The target is a class IV adenylate cyclase from the DPANN group.

Target sequence: MREIEVKILNINKNEIEKKLALLGVKKTFEGMLEAYYFDYPNLKLRKSGKTLRLRKEDGKAVLTFKQKVNDKKFKIRNEHEVELSDFGKAKQILELLGLRVFSGINKKRTAYTLGEVHLEIDKYLGKYSFVPEFLEIESEDERLIYKYAGMLGFKPKDCKPWSMVDIINHYKVKKISNKIR

Starting minibinder sequence: KLSLEELKEKMVLVVEKYGGTNKKAVVKVVGEYLIYAYKKYPEEMIIKLMKKFKKEIKGKHPEVEEFIDDLL

In silico complex, binder last:
Amino acid sequence: MREIEVKILNINKNEIEKKLALLGVKKTFEGMLEAYYFDYPNLKLRKSGKTLRLRKEDGKAVLTFKQKVNDKKFKIRNEHEVELSDFGKAKQILELLGLRVFSGINKKRTAYTLGEVHLEIDKYLGKYSFVPEFLEIESEDERLIYKYAGMLGFKPKDCKPWSMVDIINHYKVKKISNKIR
Amino acid sequence: KLSLEELKEKMVLVVEKYGGTNKKAVVKVVGEYLIYAYKKYPEEMIIKLMKKFKKEIKGKHPEVEEFIDDLL
Repeated sequence: MREIEVKILNINKNEIEKKLALLGVKKTFEGMLEAYYFDYPNLKLRKSGKTLRLRKEDGKAVLTFKQKVNDKKFKIRNEHEVELSDFGKAKQILELLGLRVFSGINKKRTAYTLGEVHLEIDKYLGKYSFVPEFLEIESEDERLIYKYAGMLGFKPKDCKPWSMVDIINHYKVKKISNKIR
Repeated sequence: KLSLEELKEKMVLVVEKYGGTNKKAVVKVVGEYLIYAYKKYPEEMIIKLMKKFKKEIKGKHPEVEEFIDDLL
């Protein structure tokens, strides 16, 4: 399934939620997400633009495989996702196949659905807590992304086609800059 | 474009040549090299770089070591 995603940085959750309420948009999820990124020891998946993630969501496990599609304007992924009944067993199976956890992130997510568009407000926790709250807008249709970003008061320039690595590195640079001022 | 190994070598050189005379300026220069790295490399590789760098200067420059520890 093709998915287009943008990130809008440094948002105010209360302001976004007020606008979503005026649009009649209901919250579809609010909770903690624990994500574990798996790869081979030689990082074969990462080197070929692939991501394997096992994520814990309120006692459920979600296994996601993403494959990068080259596009300079948007972050586009072919995504395959399945819900699993047992996180521990899934992790054990992946490890027996020779995969290892090489990275992880814990975050608080509040999610909304508006027609064919998914909206998420994310806050990274733990070692990445220096990243301010940000908004994700996801759709198969890039025009809807810009439409709903505009309805929330954002301009096209605010919509970053960024990965988790891009946003983390952006704020690491800011953190270093502040320390060496 | 500098490799991570070249960046490490430049950071070690700056610390060894100037770490005794202007500690704040050395931290600034090391920070600027790390900013360069974060703009070009994924964090996991930069963490490995910082750990190698810290080992090479261990016990010699507490202010630089503290700065690196705050980033790790």

All structures are predicted, and each effect on binding is a computational judgment of the modelled interface, not a measurement.

The first mutant adds M45E, I47D and D70E to the starting design, the initial reference, and is expected to enhance affinity. Neither M45 nor I47, on binder helix 3, makes a lasting contact, whereas E45 rests against target L43 and D47 forms a salt bridge with target K127. Binder E43 also moves its salt bridge from target K172 to K127. On helix 4, E70 keeps the aspartate's salt bridge with target K179. Added acids plausibly suit this lysine-rich surface, although no single edit can be credited. All three enter the reference.

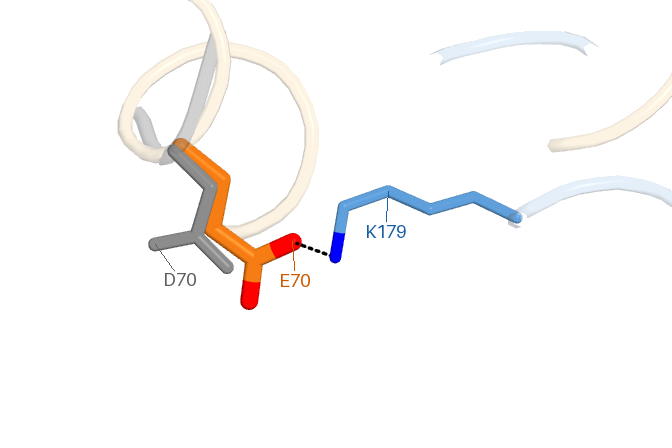
D70E beside target K179, with the old side chain in gray, the new one in orange and the target in blue. The close-ups each come from a single predicted structure, whose polar contacts are dashed; the text counts only contacts that most of the models share.

Combining E32K, I35N and Y41F is expected to reduce affinity. On binder helix 2, I35 lies against target V173, I176 and S177. The mutant docks differently, with N35 hydrogen-bonding to target D166 and touching N169. Binder position 32 loses its marginal contact with target I180, and loop position 41 trades a backbone hydrogen bond to target N169 for a glancing contact with R46. A polar amide may be a poor match for the largely nonpolar patch that I35 covers. The reference is unchanged.

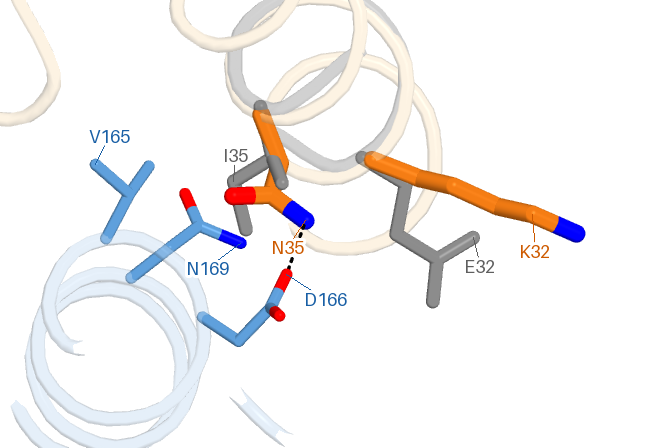
I35N and E32K with target V165, D166 and N169, the old binder superimposed on the new pose.

With G20K and E44D, predicted affinity rises. Position 20, on binder helix 1, has no persistent target contact as either residue. On helix 3, D44 retains the salt bridge with target R46 and the packing against F102 but gives up the glutamate's contacts with S103. The contacts therefore do not explain the gain. Both edits are carried forward.

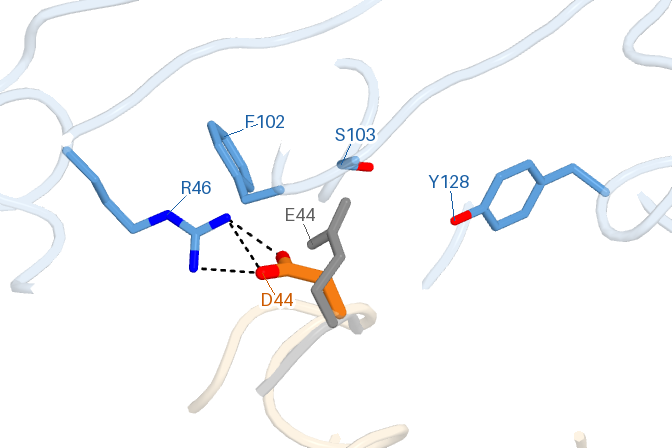
E44D with target R46, F102, S103 and Y128.

The mutant bearing Y38F and D44E is expected to reduce affinity sharply. Binder Y38, on helix 2, spans N169, K172, V173 and I176 of a target helix, and phenylalanine, lacking the hydroxyl, keeps all but V173. The restored E44 hydrogen-bonds to target S103 but here engages neither R46 nor F102. Either loss could matter, and neither edit is kept.

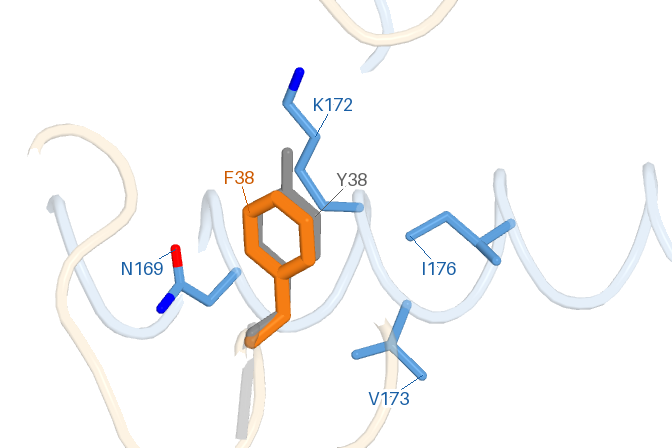
Y38F with target N169, K172, V173 and I176.

K28F together with Y38D brings a large drop in predicted affinity. In the reference, binder K28 on helix 2 touches target I180, and Y38 lies farther along the same target helix. The mutant cannot be placed reliably, so its contacts are unknown. Exchanging a broad ring for a short, charged side chain probably removes useful packing, though K28F may contribute. The reference stands.

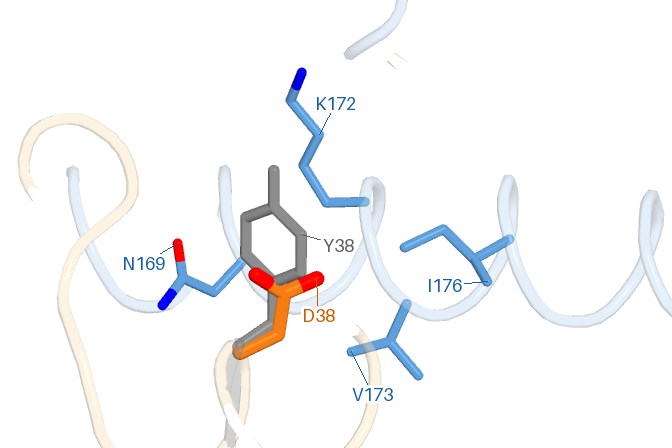
Y38D with target N169, K172, V173 and I176, the mutant superimposed on the reference pose.

For G31Y, K39I and L71D, the expected result is much lower affinity. On binder helix 2, Y31 reaches target I176, K179 and I180, where glycine makes only fleeting contact, while I39 merely grazes target V173, against which K39 packs. On helix 4, D71 gains a salt bridge with target K179 but loses the leucine's packing against K175 and I176 and its backbone hydrogen bond to K172. Binder I35, E43 and F67 also lose contacts. The new ring and ion pair apparently fail to offset these losses, and the edits are discarded.

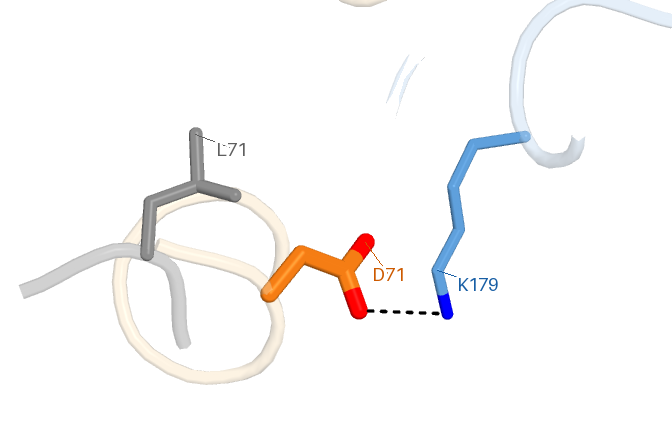
L71D with target K179, the old binder superimposed on the new pose.

Pairing Y38L with E45Q is expected to reduce affinity greatly. Binder L38 keeps the backbone hydrogen bond to target N169 and still meets K172 and V173, but no longer packs against N169 or I176. Binder E45, which in the current reference both touches target L43 and pairs with R46, becomes a neutral glutamine that only brushes L43. The smaller side chain and the missing charge are both plausible causes. Neither edit is retained.

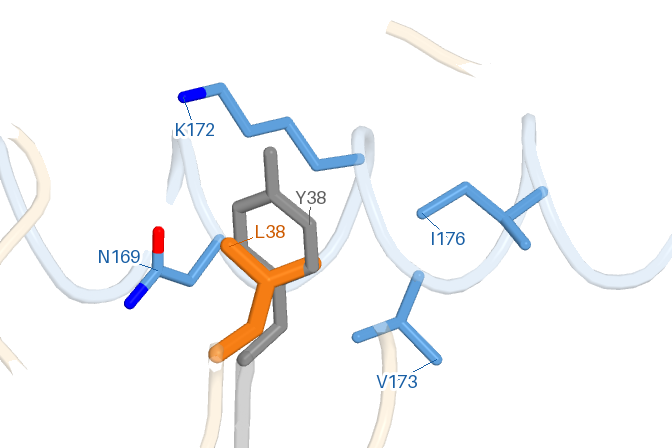
Y38L with target N169, K172, V173 and I176.

The next mutant carries G31I and F67V, and its computed affinity falls steeply. Binder I31 gains firmer contact with target I180. On helix 4, however, F67 lies against target K179 and I180, and the smaller valine holds neither. Binder K28, I35 and K39 lose their respective contacts with target I180, S177 and V173. Bulk at position 31 may disturb the seating of helix 2, but its effect cannot be separated from loss of the ring. The reference remains as before.

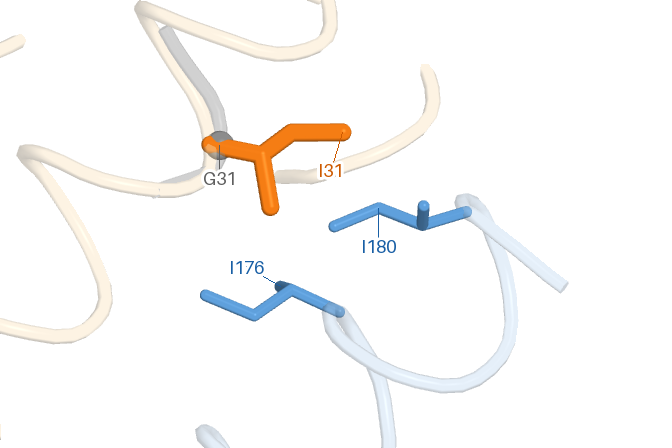
G31I with target I176 and I180.

Introducing L34Y and P42E is expected to weaken binding substantially. On binder helix 2, Y34 meets target I176 more fully than leucine does. In the following loop, P42 sits against target R46 and V165, whereas E42 keeps only R46 and forms no salt bridge with it. The backbone hydrogen bond from binder Y41 to target N169 disappears, and binder Y38 and K39 both lose target V173. Proline's rigidity may help hold this segment in place. The pair is dropped.

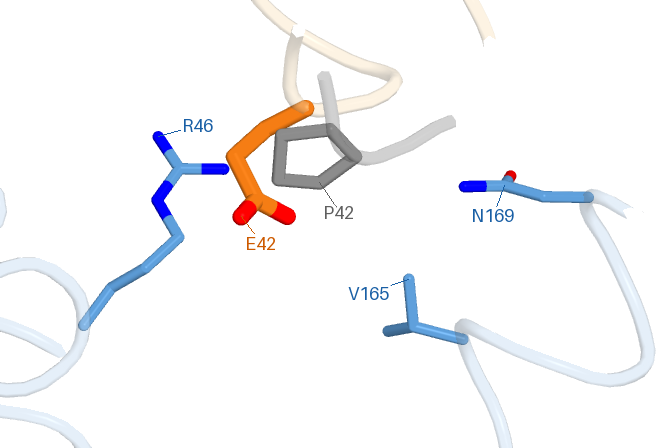
P42E with target R46, V165 and N169.

With K28L and E45W, affinity is expected to be far below that of the reference. Binder L28 preserves the contact with target I180, which binder E32 now also packs against. W45 covers target L43 and R46 but cannot form the glutamate's salt bridge, and binder Y38 loses target V173. This suggests that charge is more useful than bulk at position 45. Neither edit is adopted.

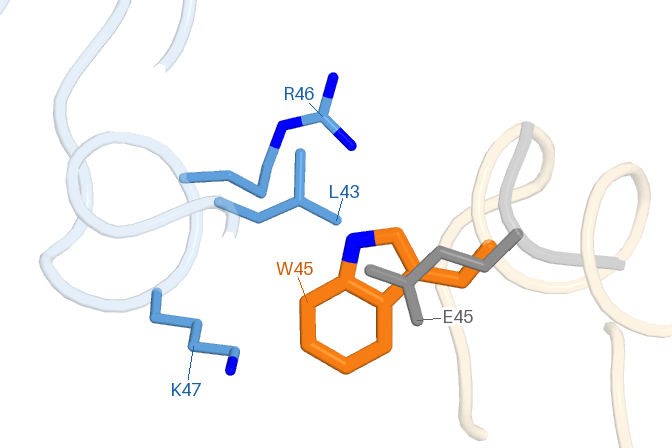
E45W with target L43, R46 and K47.

E32D and D44S together lower predicted affinity by a wide margin. Binder position 32 only skims target I180 with either acid. S44 loses the aspartate's salt bridge with target R46 and its contact with F102, while binder K39 separates from target V173. The lost ion pair is the likeliest explanation, although it is not tested alone. The reference is kept.

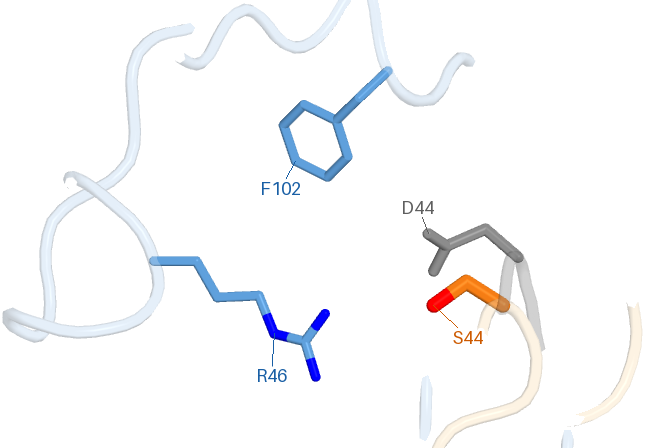
D44S with target R46 and F102.

The L34H and E45K mutant is expected to reduce affinity severely. It adopts a different pose, in which binder H34 lightly touches target N169, in place of the leucine's light contact with I176. Binder K45 keeps neither of the glutamate's partners, target L43 and R46. Repulsion between the new lysine and that arginine could drive the shift. These edits are set aside.

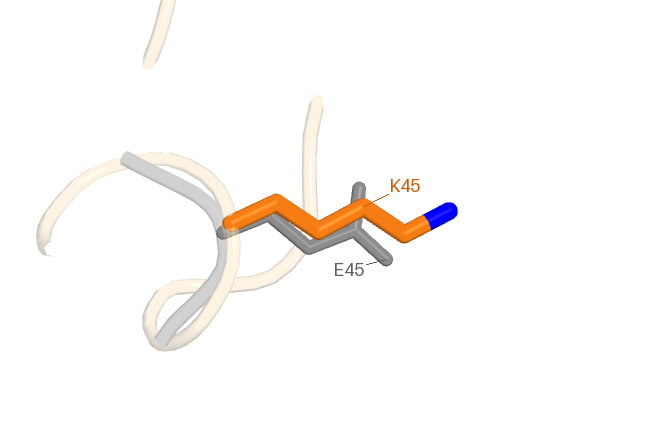
E45K, with the old binder superimposed on the new pose and no target residue near enough to draw.

Y38M combined with E70Q gives much weaker predicted binding. No dependable pose emerges, so only the old contacts can be interpreted. Methionine removes the binder ring that lies across target N169, K172, V173 and I176, and glutamine removes the charge that pairs with target K179. Either change might loosen the hold on this target helix, and neither is carried forward.

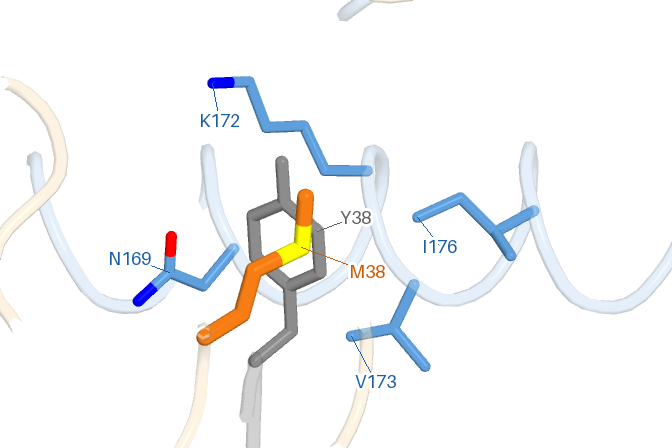
Y38M with target N169, K172, V173 and I176.

For E32I with P42V, a large reduction in affinity is expected. The placement of this mutant is too uncertain to assign contacts. In the reference, binder E32 hardly reaches target I180, while P42 fits against target R46 and V165. Valine is nonpolar but lacks proline's backbone constraint, so a change in loop shape is a reasonable, unproven explanation. The reference does not change.

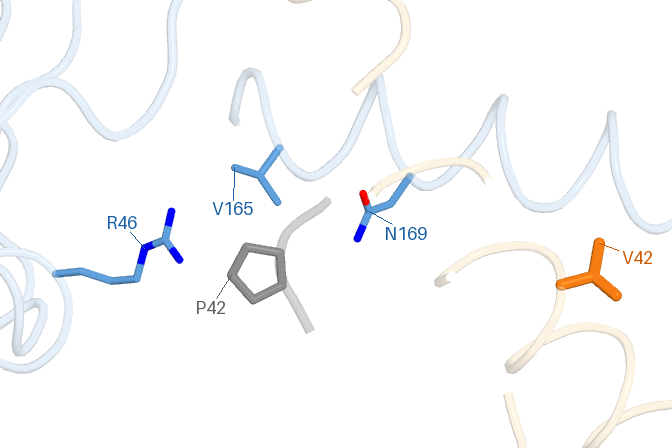
P42V with target R46, V165 and N169, the mutant superimposed on the reference pose.

The mutant with K8F and E43F is expected to enhance affinity. Position 8, on binder helix 1, makes no lasting target contact before or after. At the start of helix 3, E43 pairs with target K127, hydrogen-bonds to Y128 and packs against Y128 and I168. F43 gives up those polar side-chain interactions and settles among target Y128, M164, V165 and I168, keeping its backbone hydrogen bond to N169. Binder D44 gains a hydrogen bond to target S103 and binder D47 a salt bridge with target K172, while binder I35 and Y38 lose target V173. Covering a hydrophobic patch with a ring probably outweighs the losses, though a contribution from K8F cannot be excluded. Both edits are kept.

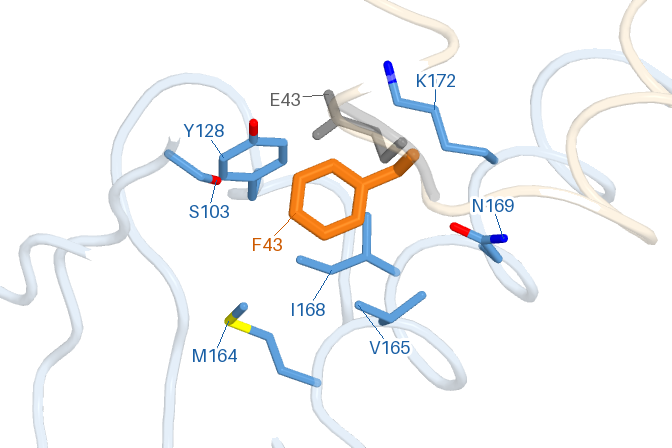
E43F with target S103, Y128, M164, V165, I168, N169 and K172.

This last mutant is the best design overall. It differs from the start by K8F, G20K, E43F, E44D, M45E, I47D and D70E, has a confidently modelled interface and is expected to have much higher affinity than the starting design.

Final sequence: KLSLEELFEKMVLVVEKYGKTNKKAVVKVVGEYLIYAYKKYPFDEIDKLMKKFKKEIKGKHPEVEEFIDELL

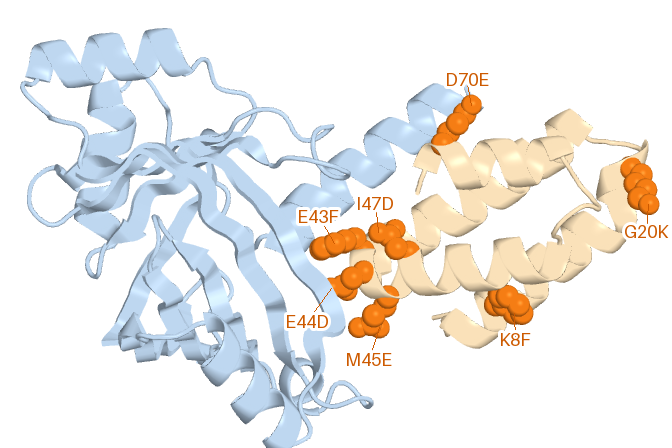
The whole final complex, with the target in pale blue, the binder in pale orange and side chains that differ from the start as orange spheres.

The predictions favor a binder that covers the target's helical stretch from M164 to I180 with nonpolar side chains and meets nearby basic residues with acids. Because edits always come in groups, each positional preference is an inference. The favored packing comes from binder F43 in the patch beside target Y128, Y38 and I35 around target I176, and F67 and L71 near target K179, flanked by binder K28 and K39. Proline suits binder position 42, in a segment where the backbones of Y38, Y41 and F43 hydrogen-bond to target N169. Acids suit binder positions 44 and 45 facing target R46, position 47 facing target K127 or K172, and position 70 facing target K179.

The predictions disfavor mutants that replace binder Y38, even with phenylalanine, remove P42, or neutralize or reverse the acids facing target R46. They also argue against making binder I35 or L71 polar or shrinking F67, and extra bulk at binder position 31 or 34 does not rescue the mutants that carry it.